Scientist: The target is a CdiA-CT RNase A domain-containing protein from Bacillus.

Target sequence: MKRHVGKTDEELSQRLKKDLKITGSSTFKDRATAEKVASEVLKDPKNIKKVEKWLSDPKSRPTLALRYKGNGDVLGRSIERGSNTAEDVTNAKIVLKKGKDGEYILTGYPIK

Starting minibinder: SRRAVEAELERLAKKLKKEYPKEYAKYKREAAKAKSRKAKYDKLASFVFRKGYISINEFLRYLNIILNN

The two are predicted to dock like this:
């Protein structure tokens, strides 16, 4: 998640210029916010059910995306492709991955 | 191993009883309704995680071991 933490609006814009396949560039405002979101998404019973099904199925995909629905508090900023301005965002996505040495958080970023 | 994970979770349950006695009592009532050993330890792992006694990576590892052993 370091790619998505503490980035300036200029850094978000530069990532959009360098990576033409992404539709947006976003950052959590700080590491504490990112860590809180990661912990809270794993406390939602609906997400836990998805994680349990994913872990129990040996044929499941190697990644699992989980949504964090915020409460309106700003989590960070995002620039959509085609926009010149960053905007505050209040929701997030956390992606888990099955790894060689166990499961881990592959990435996470705030979204509208 | 499953037995090691269960033993550690039971150790942490004693800390939960001391630090969060009302929530521990609620957990005990809910755990008594669990249909399986897996369901019991799933609930306990979630409880210790919510209270910050284990990290995210430890939580994911414990869930995997509980569910698949």
């Amino acid at each position: 998640m370091k790619r998505h933490v503490g980035k300036t609006d200029e850094e978000l814009s530069q990532r959009l210029k360098k990576d033409l396949k992404i539709t947006g560039s976003s950052t959590f405002k700080d590491r504490a916010t990112a860590e809180k979101v990661a912990s809270e998404v794993l406390k939602d019973p609906k997400n836990i059910k998805k994680v349990e099904k994913w872990l129990s199925d040996p044929k499941s995909r190697p990644t699992l995306a989980l949504r964090y629905k915020g409460n309106g508090d700003v989590l960070g900023r995002s620039i959509e492709r085609g926009s010149n301005t960053a905007e505050d965002v209040t929701n997030a996505k956390i992606v888990l991955k099955k790894g060689k040495d166990g499961e881990y958080i592959l990435t996470g970023y705030p979204i509208k | 191993s499953r037995r090691a994970v269960e033993a550690e979770l039971e150790r942490l349950a004693k800390k939960l009883k001391k630090e969060y006695p009302k929530e521990y009592a609620k957990y005990k009532r809910e755990a008594a309704k669990a249909k399986s050993r897996k369901a019991k330890y799933d609930k306990l792992a979630s409880f210790v995680f919510r209270k910050g006694y284990i990290s995210i990576n430890e939580f994911l590892r414990y869930l995997n071991i509980i569910l698949n052993n």

Colleague: All the structures and binding effects here are computed, and it would take experiments to confirm them.

Scientist: The first mutant has phenylalanine in place of binder Leu67 and glutamine in place of Asn68. Leu67 rests against target Glu52 and Leu55, and Asn68 hydrogen-bonds to the Leu55 backbone. How's binding affected?

Colleague: Negatively, and by a lot, in the prediction. No reliable bound arrangement emerges. Both side chains grow, which might crowd the target helix or misalign the hydrogen bond, but neither swap can be blamed individually.

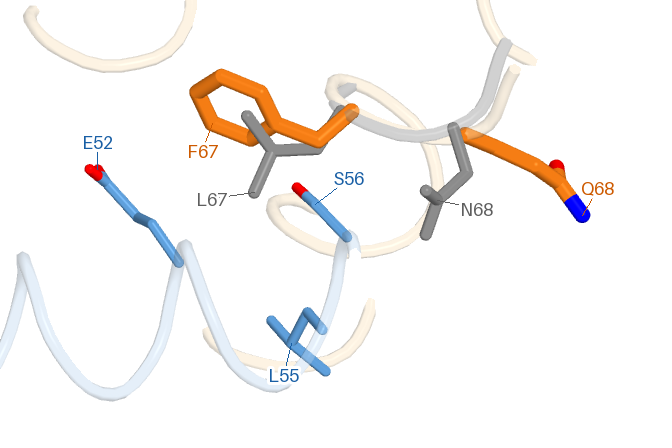
Phenylalanine and glutamine in place of binder Leu67 and Asn68, overlaid on the earlier pose near target Glu52, Leu55 and Ser56, with old side chains gray, new ones orange and target residues blue. The close-ups each come from a single predicted structure, whose polar contacts are dashed; the text follows the consensus of the predictions, so the two can differ.

Scientist: Tell me if serine in place of binder Asn68, the partner of the target's Leu55 backbone, compromises binding.

Colleague: Yes, predicted binding is compromised, and the binder's placement becomes uncertain. Serine can form hydrogen bonds too, but it may be too short to reach that backbone.

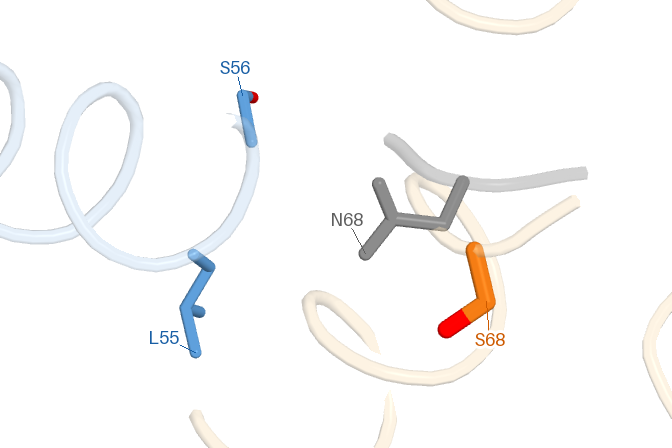
Serine in place of binder Asn68, beside target Leu55 and Ser56.

Scientist: In the binder's third helix, Phe49 lies against target Ser39, Leu42 and Lys43, and Arg50 against that same lysine. Classify binding with tyrosine in place of Phe49 and histidine in place of Arg50 as increased, decreased or unchanged.

Colleague: Sharply decreased, as modelled, with no dependable contacts to inspect. Tyrosine's hydroxyl could be costly to bury near target Leu42, though the histidine may also contribute.

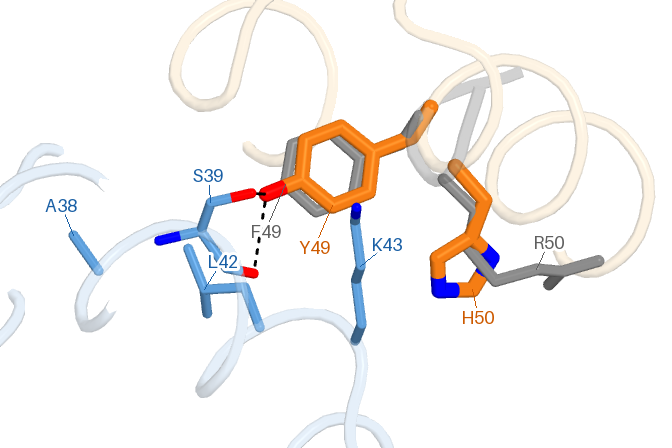
Tyrosine and histidine in place of binder Phe49 and Arg50, with target Ala38, Ser39, Leu42 and Lys43.

Scientist: The binder's own Lys43, also in the third helix, has no lasting contact with the target. Could you help me understand how isoleucine in its place affects recognition?

Colleague: Recognition is predicted to suffer, and the complex is poorly defined. The contacts don't explain this loss.

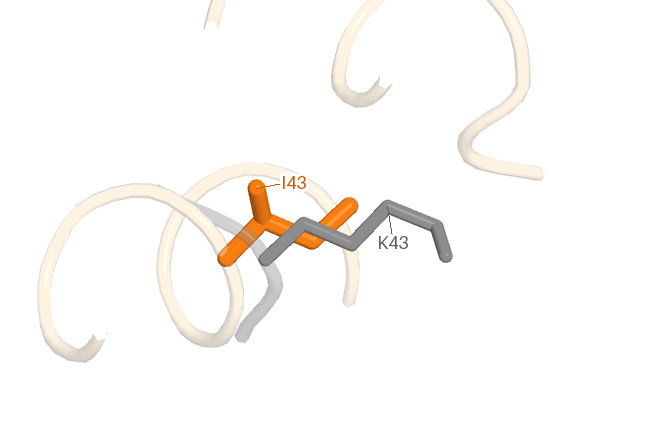
Isoleucine in place of binder Lys43, with no target residue near enough to draw.

Scientist: Binder Asp42, next door, sits close to target Glu52, and both are negative. How's binding affected by asparagine in place of Asp42?

Colleague: Very negatively, the prediction says, with no clear placement on the target. Removing a repulsion would ordinarily help, so charge alone can't account for this.

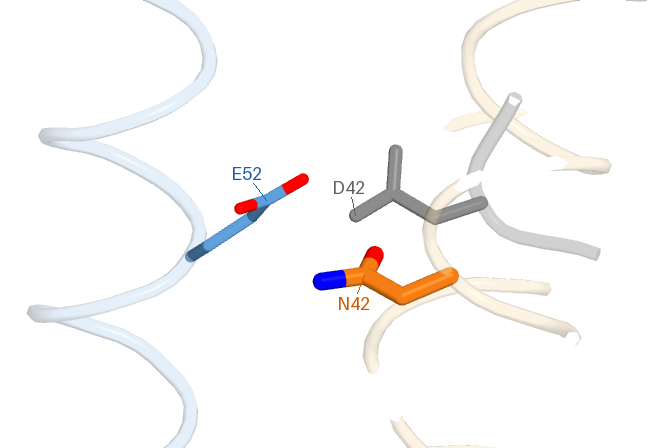
Asparagine in place of binder Asp42, near target Glu52.

Scientist: Tell me if alanine in place of binder Arg50, which leans on target Lys43, compromises binding.

Colleague: No, predicted binding is intact, at about the same level. Alanine only grazes the lysine, suggesting that the long arginine adds little overall. With no gain, the starting design remains the current lead.

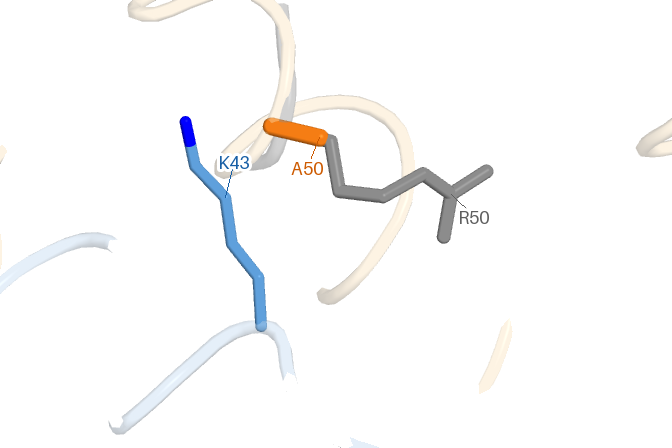
Alanine in place of binder Arg50, near target Lys43.

Scientist: Take proline in place of binder Ser46 together with arginine in place of Asn64. Ser46, in the third helix, has no consistent target contact. Asn64, in the fourth, touches target Leu55 and Glu103 and hydrogen-bonds to the glutamate. Is binding increased, decreased or unchanged?

Colleague: Increased, as computed, so this mutant becomes the current lead and both swaps carry forward. Pro46 settles against target Ile48, while Arg64 keeps the contacts with Leu55 and Glu103 and forms a salt bridge with the latter. The nonpolar contact and the charge pairing could each help, but this comparison doesn't separate them.

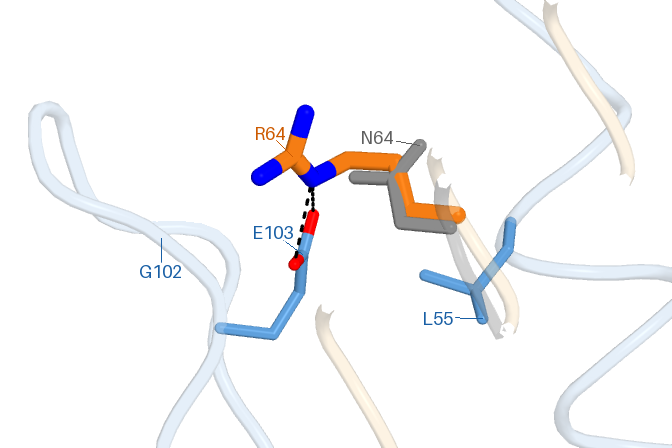
Arginine in place of binder Asn64, with target Leu55, Gly102 and Glu103.

Scientist: I wonder what happens to recognition with valine in place of binder Asp42 and serine in place of Asn57. The aspartate still faces target Glu52, and Asn57, in the fourth helix, brushes target Glu103 and Tyr104.

Colleague: Predicted recognition looks essentially the same, so neither swap is kept. Val42 rests against Glu52, and Ser57 skims only Glu103. Losing the negative charge again brings no evident gain, although the swaps could be offsetting each other.

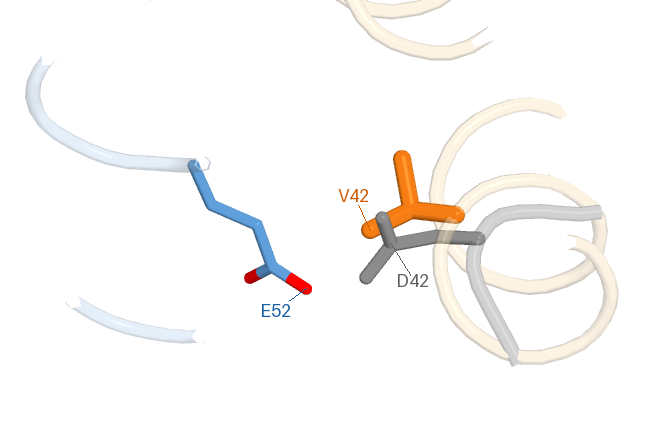
Valine in place of binder Asp42, near target Glu52.

Scientist: In the current lead, binder Phe49 covers target Leu42 and Lys43. How's binding affected by alanine in its place?

Colleague: Negatively, with a large predicted loss and no trustworthy bound structure. A methyl group probably can't replace the ring's broad contact with the leucine and the lysine's hydrocarbon stem.

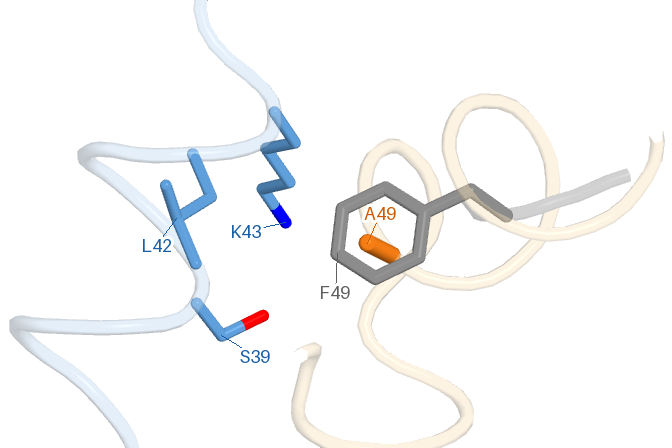
Alanine in place of binder Phe49, with target Ser39, Leu42 and Lys43.

Scientist: Leu60, in the binder's fourth helix, sits against Leu96 and Glu103 on the target's strands. Tell me if methionine in place of Leu60 compromises binding.

Colleague: Yes, modelled binding is badly compromised, and the binder's position is left in doubt. Methionine is also hydrophobic, but longer and more flexible, so leucine's compact, branched shape may be what fits.

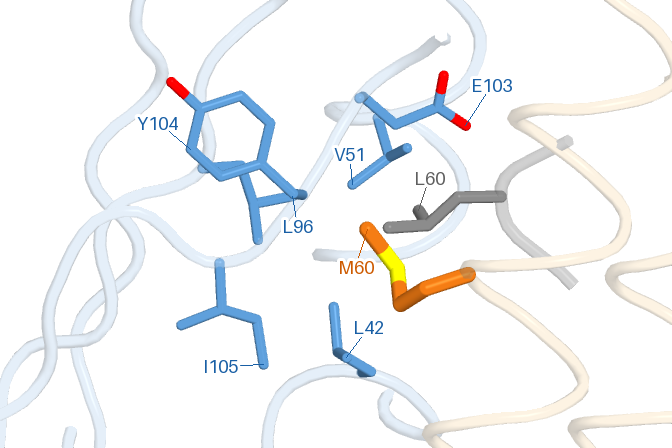
Methionine in place of binder Leu60, among target Leu42, Val51, Leu96, Glu103, Tyr104 and Ile105.

Scientist: How would you classify binding with tyrosine in place of binder Leu60, at that same contact with target Leu96 and Glu103?

Colleague: Greatly decreased, in the prediction, with no convincing complex. The ring may be too bulky and its hydroxyl hard to accommodate. Together with methionine, this suggests a site that is selective about shape.

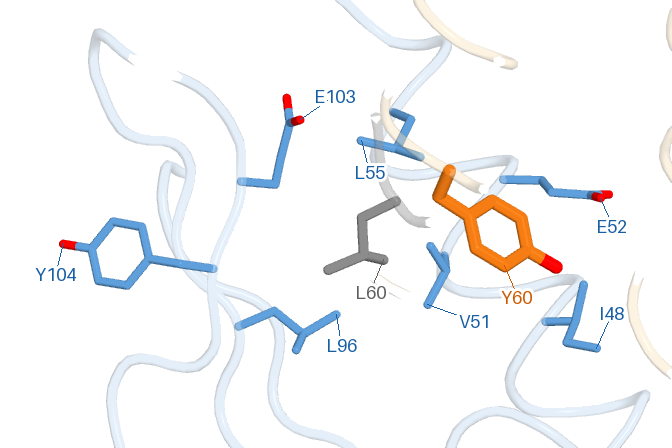
Tyrosine in place of binder Leu60, overlaid on the earlier pose among target Ile48, Val51, Glu52, Leu55, Leu96, Glu103 and Tyr104.

Scientist: Help me understand recognition with histidine in place of binder Phe49, the ring lying over target Leu42 and Lys43.

Colleague: Recognition is expected to suffer severely, and the new contacts can't be assigned reliably. Histidine is aromatic but smaller and more polar. Given the alanine result too, this patch seems to need a large, nonpolar ring.

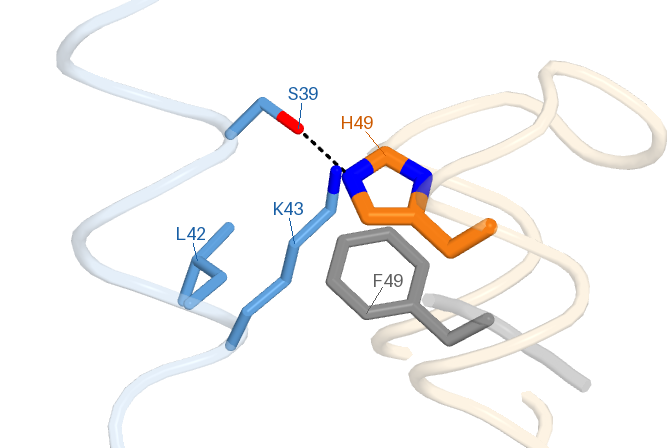
Histidine in place of binder Phe49, with target Ser39, Leu42 and Lys43.

Scientist: Binder Pro46 touches target Ile48. How's binding affected by putting serine back in its place while keeping Arg64?

Colleague: Negatively, with a steep computed drop and no settled placement. This isolates the proline and suggests that Arg64 doesn't deliver the earlier gain alone. Proline often disrupts helices, but here its ring may supply useful contact with Ile48, or shape the backbone favorably.

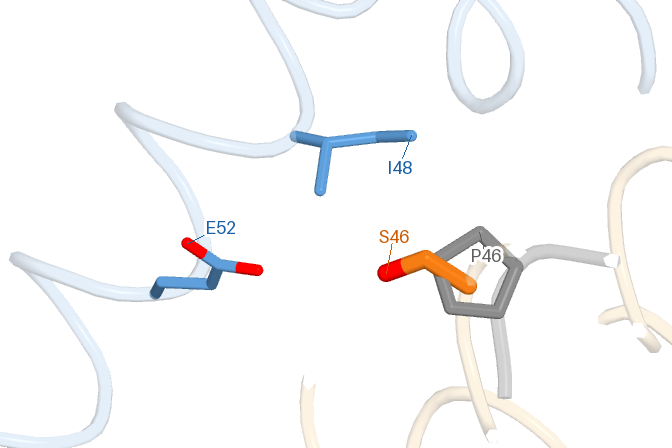
Serine in place of binder Pro46, near target Ile48 and Glu52.

Scientist: Binder Arg64 touches target Leu55 and pairs with Glu103, while Asn68 bonds to the Leu55 backbone. Tell me if leucine in place of Arg64, with serine in place of Asn68, compromises binding.

Colleague: Yes, heavily, according to the prediction, which yields no dependable arrangement. Leucine can't make the salt bridge, but the serine swap was already harmful in the starting design, so the arginine's share is unclear.

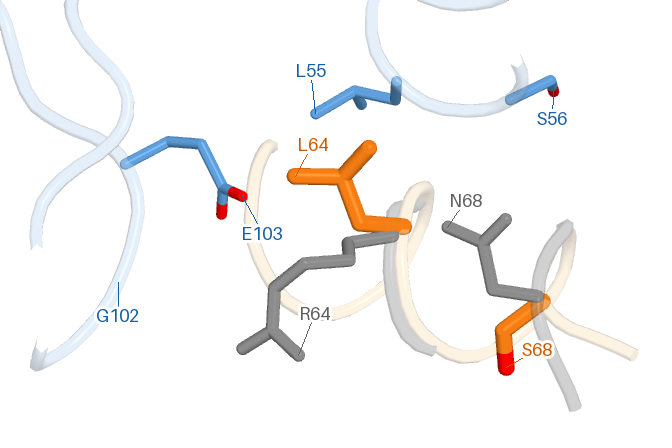
Leucine and serine in place of binder Arg64 and Asn68, overlaid on the earlier pose with target Leu55, Ser56, Gly102 and Glu103.

Scientist: Consider arginine in place of binder Asp42, the negative neighbor of target Glu52. Classify binding as increased, decreased or unchanged.

Colleague: Increased, by a large predicted margin, and this mutant becomes the current lead. Arg42 forms a salt bridge with Glu52, turning repulsion into attraction. Asparagine hurt in the starting design and the valine mutant gained nothing, so the benefit probably comes from a long, positive side chain reaching the glutamate, beyond simply removing aspartate.

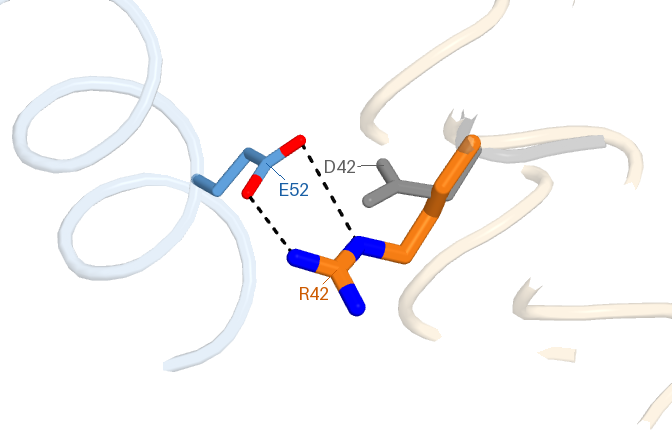
Arginine in place of binder Asp42, near target Glu52.

Scientist: With Arg42, Pro46 and Arg64 now in the binder, I wonder how recognition responds to alanine in place of Arg50, which still lies against target Lys43.

Colleague: Predicted recognition improves, and the swap joins the current lead. Ala50 now sits against the lysine, perhaps keeping the contact without bringing positive charges together. The same swap was neutral in the starting design, so its value appears to depend on the other changes, though the contacts don't fully explain how.

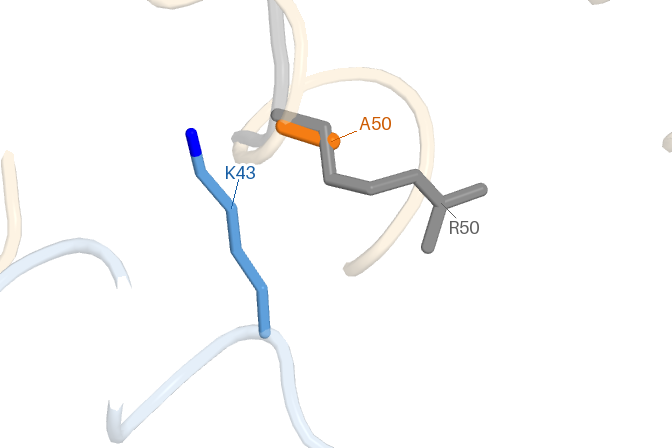
Alanine in place of binder Arg50, beside target Lys43.

Scientist: Which design comes out best overall?

Colleague: That last mutant, with Arg42, Pro46, Ala50 and Arg64. It is predicted to bind far better than the starting design, and its interface is modelled with confidence.

Its sequence is: SRRAVEAELERLAKKLKKEYPKEYAKYKREAAKAKSRKAKYRKLAPFVFAKGYISINEFLRYLRIILNN

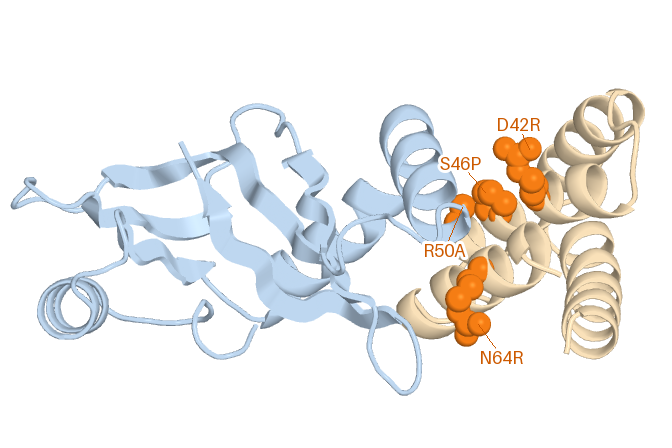
The whole final complex, with the target pale blue, the binder pale orange and the side chains that differ from the start as orange spheres.

Scientist: So what does this target want from a binder?

Colleague: The predictions favor closely fitted nonpolar contacts, with positive partners for the target's glutamates. On the binder's third helix, that means arginine at 42 for target Glu52, proline at 46 against Ile48, and phenylalanine at 49 over Leu42 and Lys43. With the other swaps present, a small alanine is preferred at 50.

On the fourth helix, they favor leucine at 60 against target Leu96 and Glu103, and asparagine at 68 to reach the Leu55 backbone. Arginine at 64 pairs with Glu103, though its own benefit is unproven. Binder Ile56 rests on target Ala38, Leu42 and Ile105, Asn57 on Tyr104, and Leu67 on Glu52, but none of these binder residues is swapped alone, so their importance remains open.

The predictions argue against smaller or more polar residues at binder position 49, longer or bulkier ones at 60, serine at 46 or 68, and asparagine at 42. They also disfavor isoleucine at 43, so even a position without a steady target contact isn't necessarily free to change.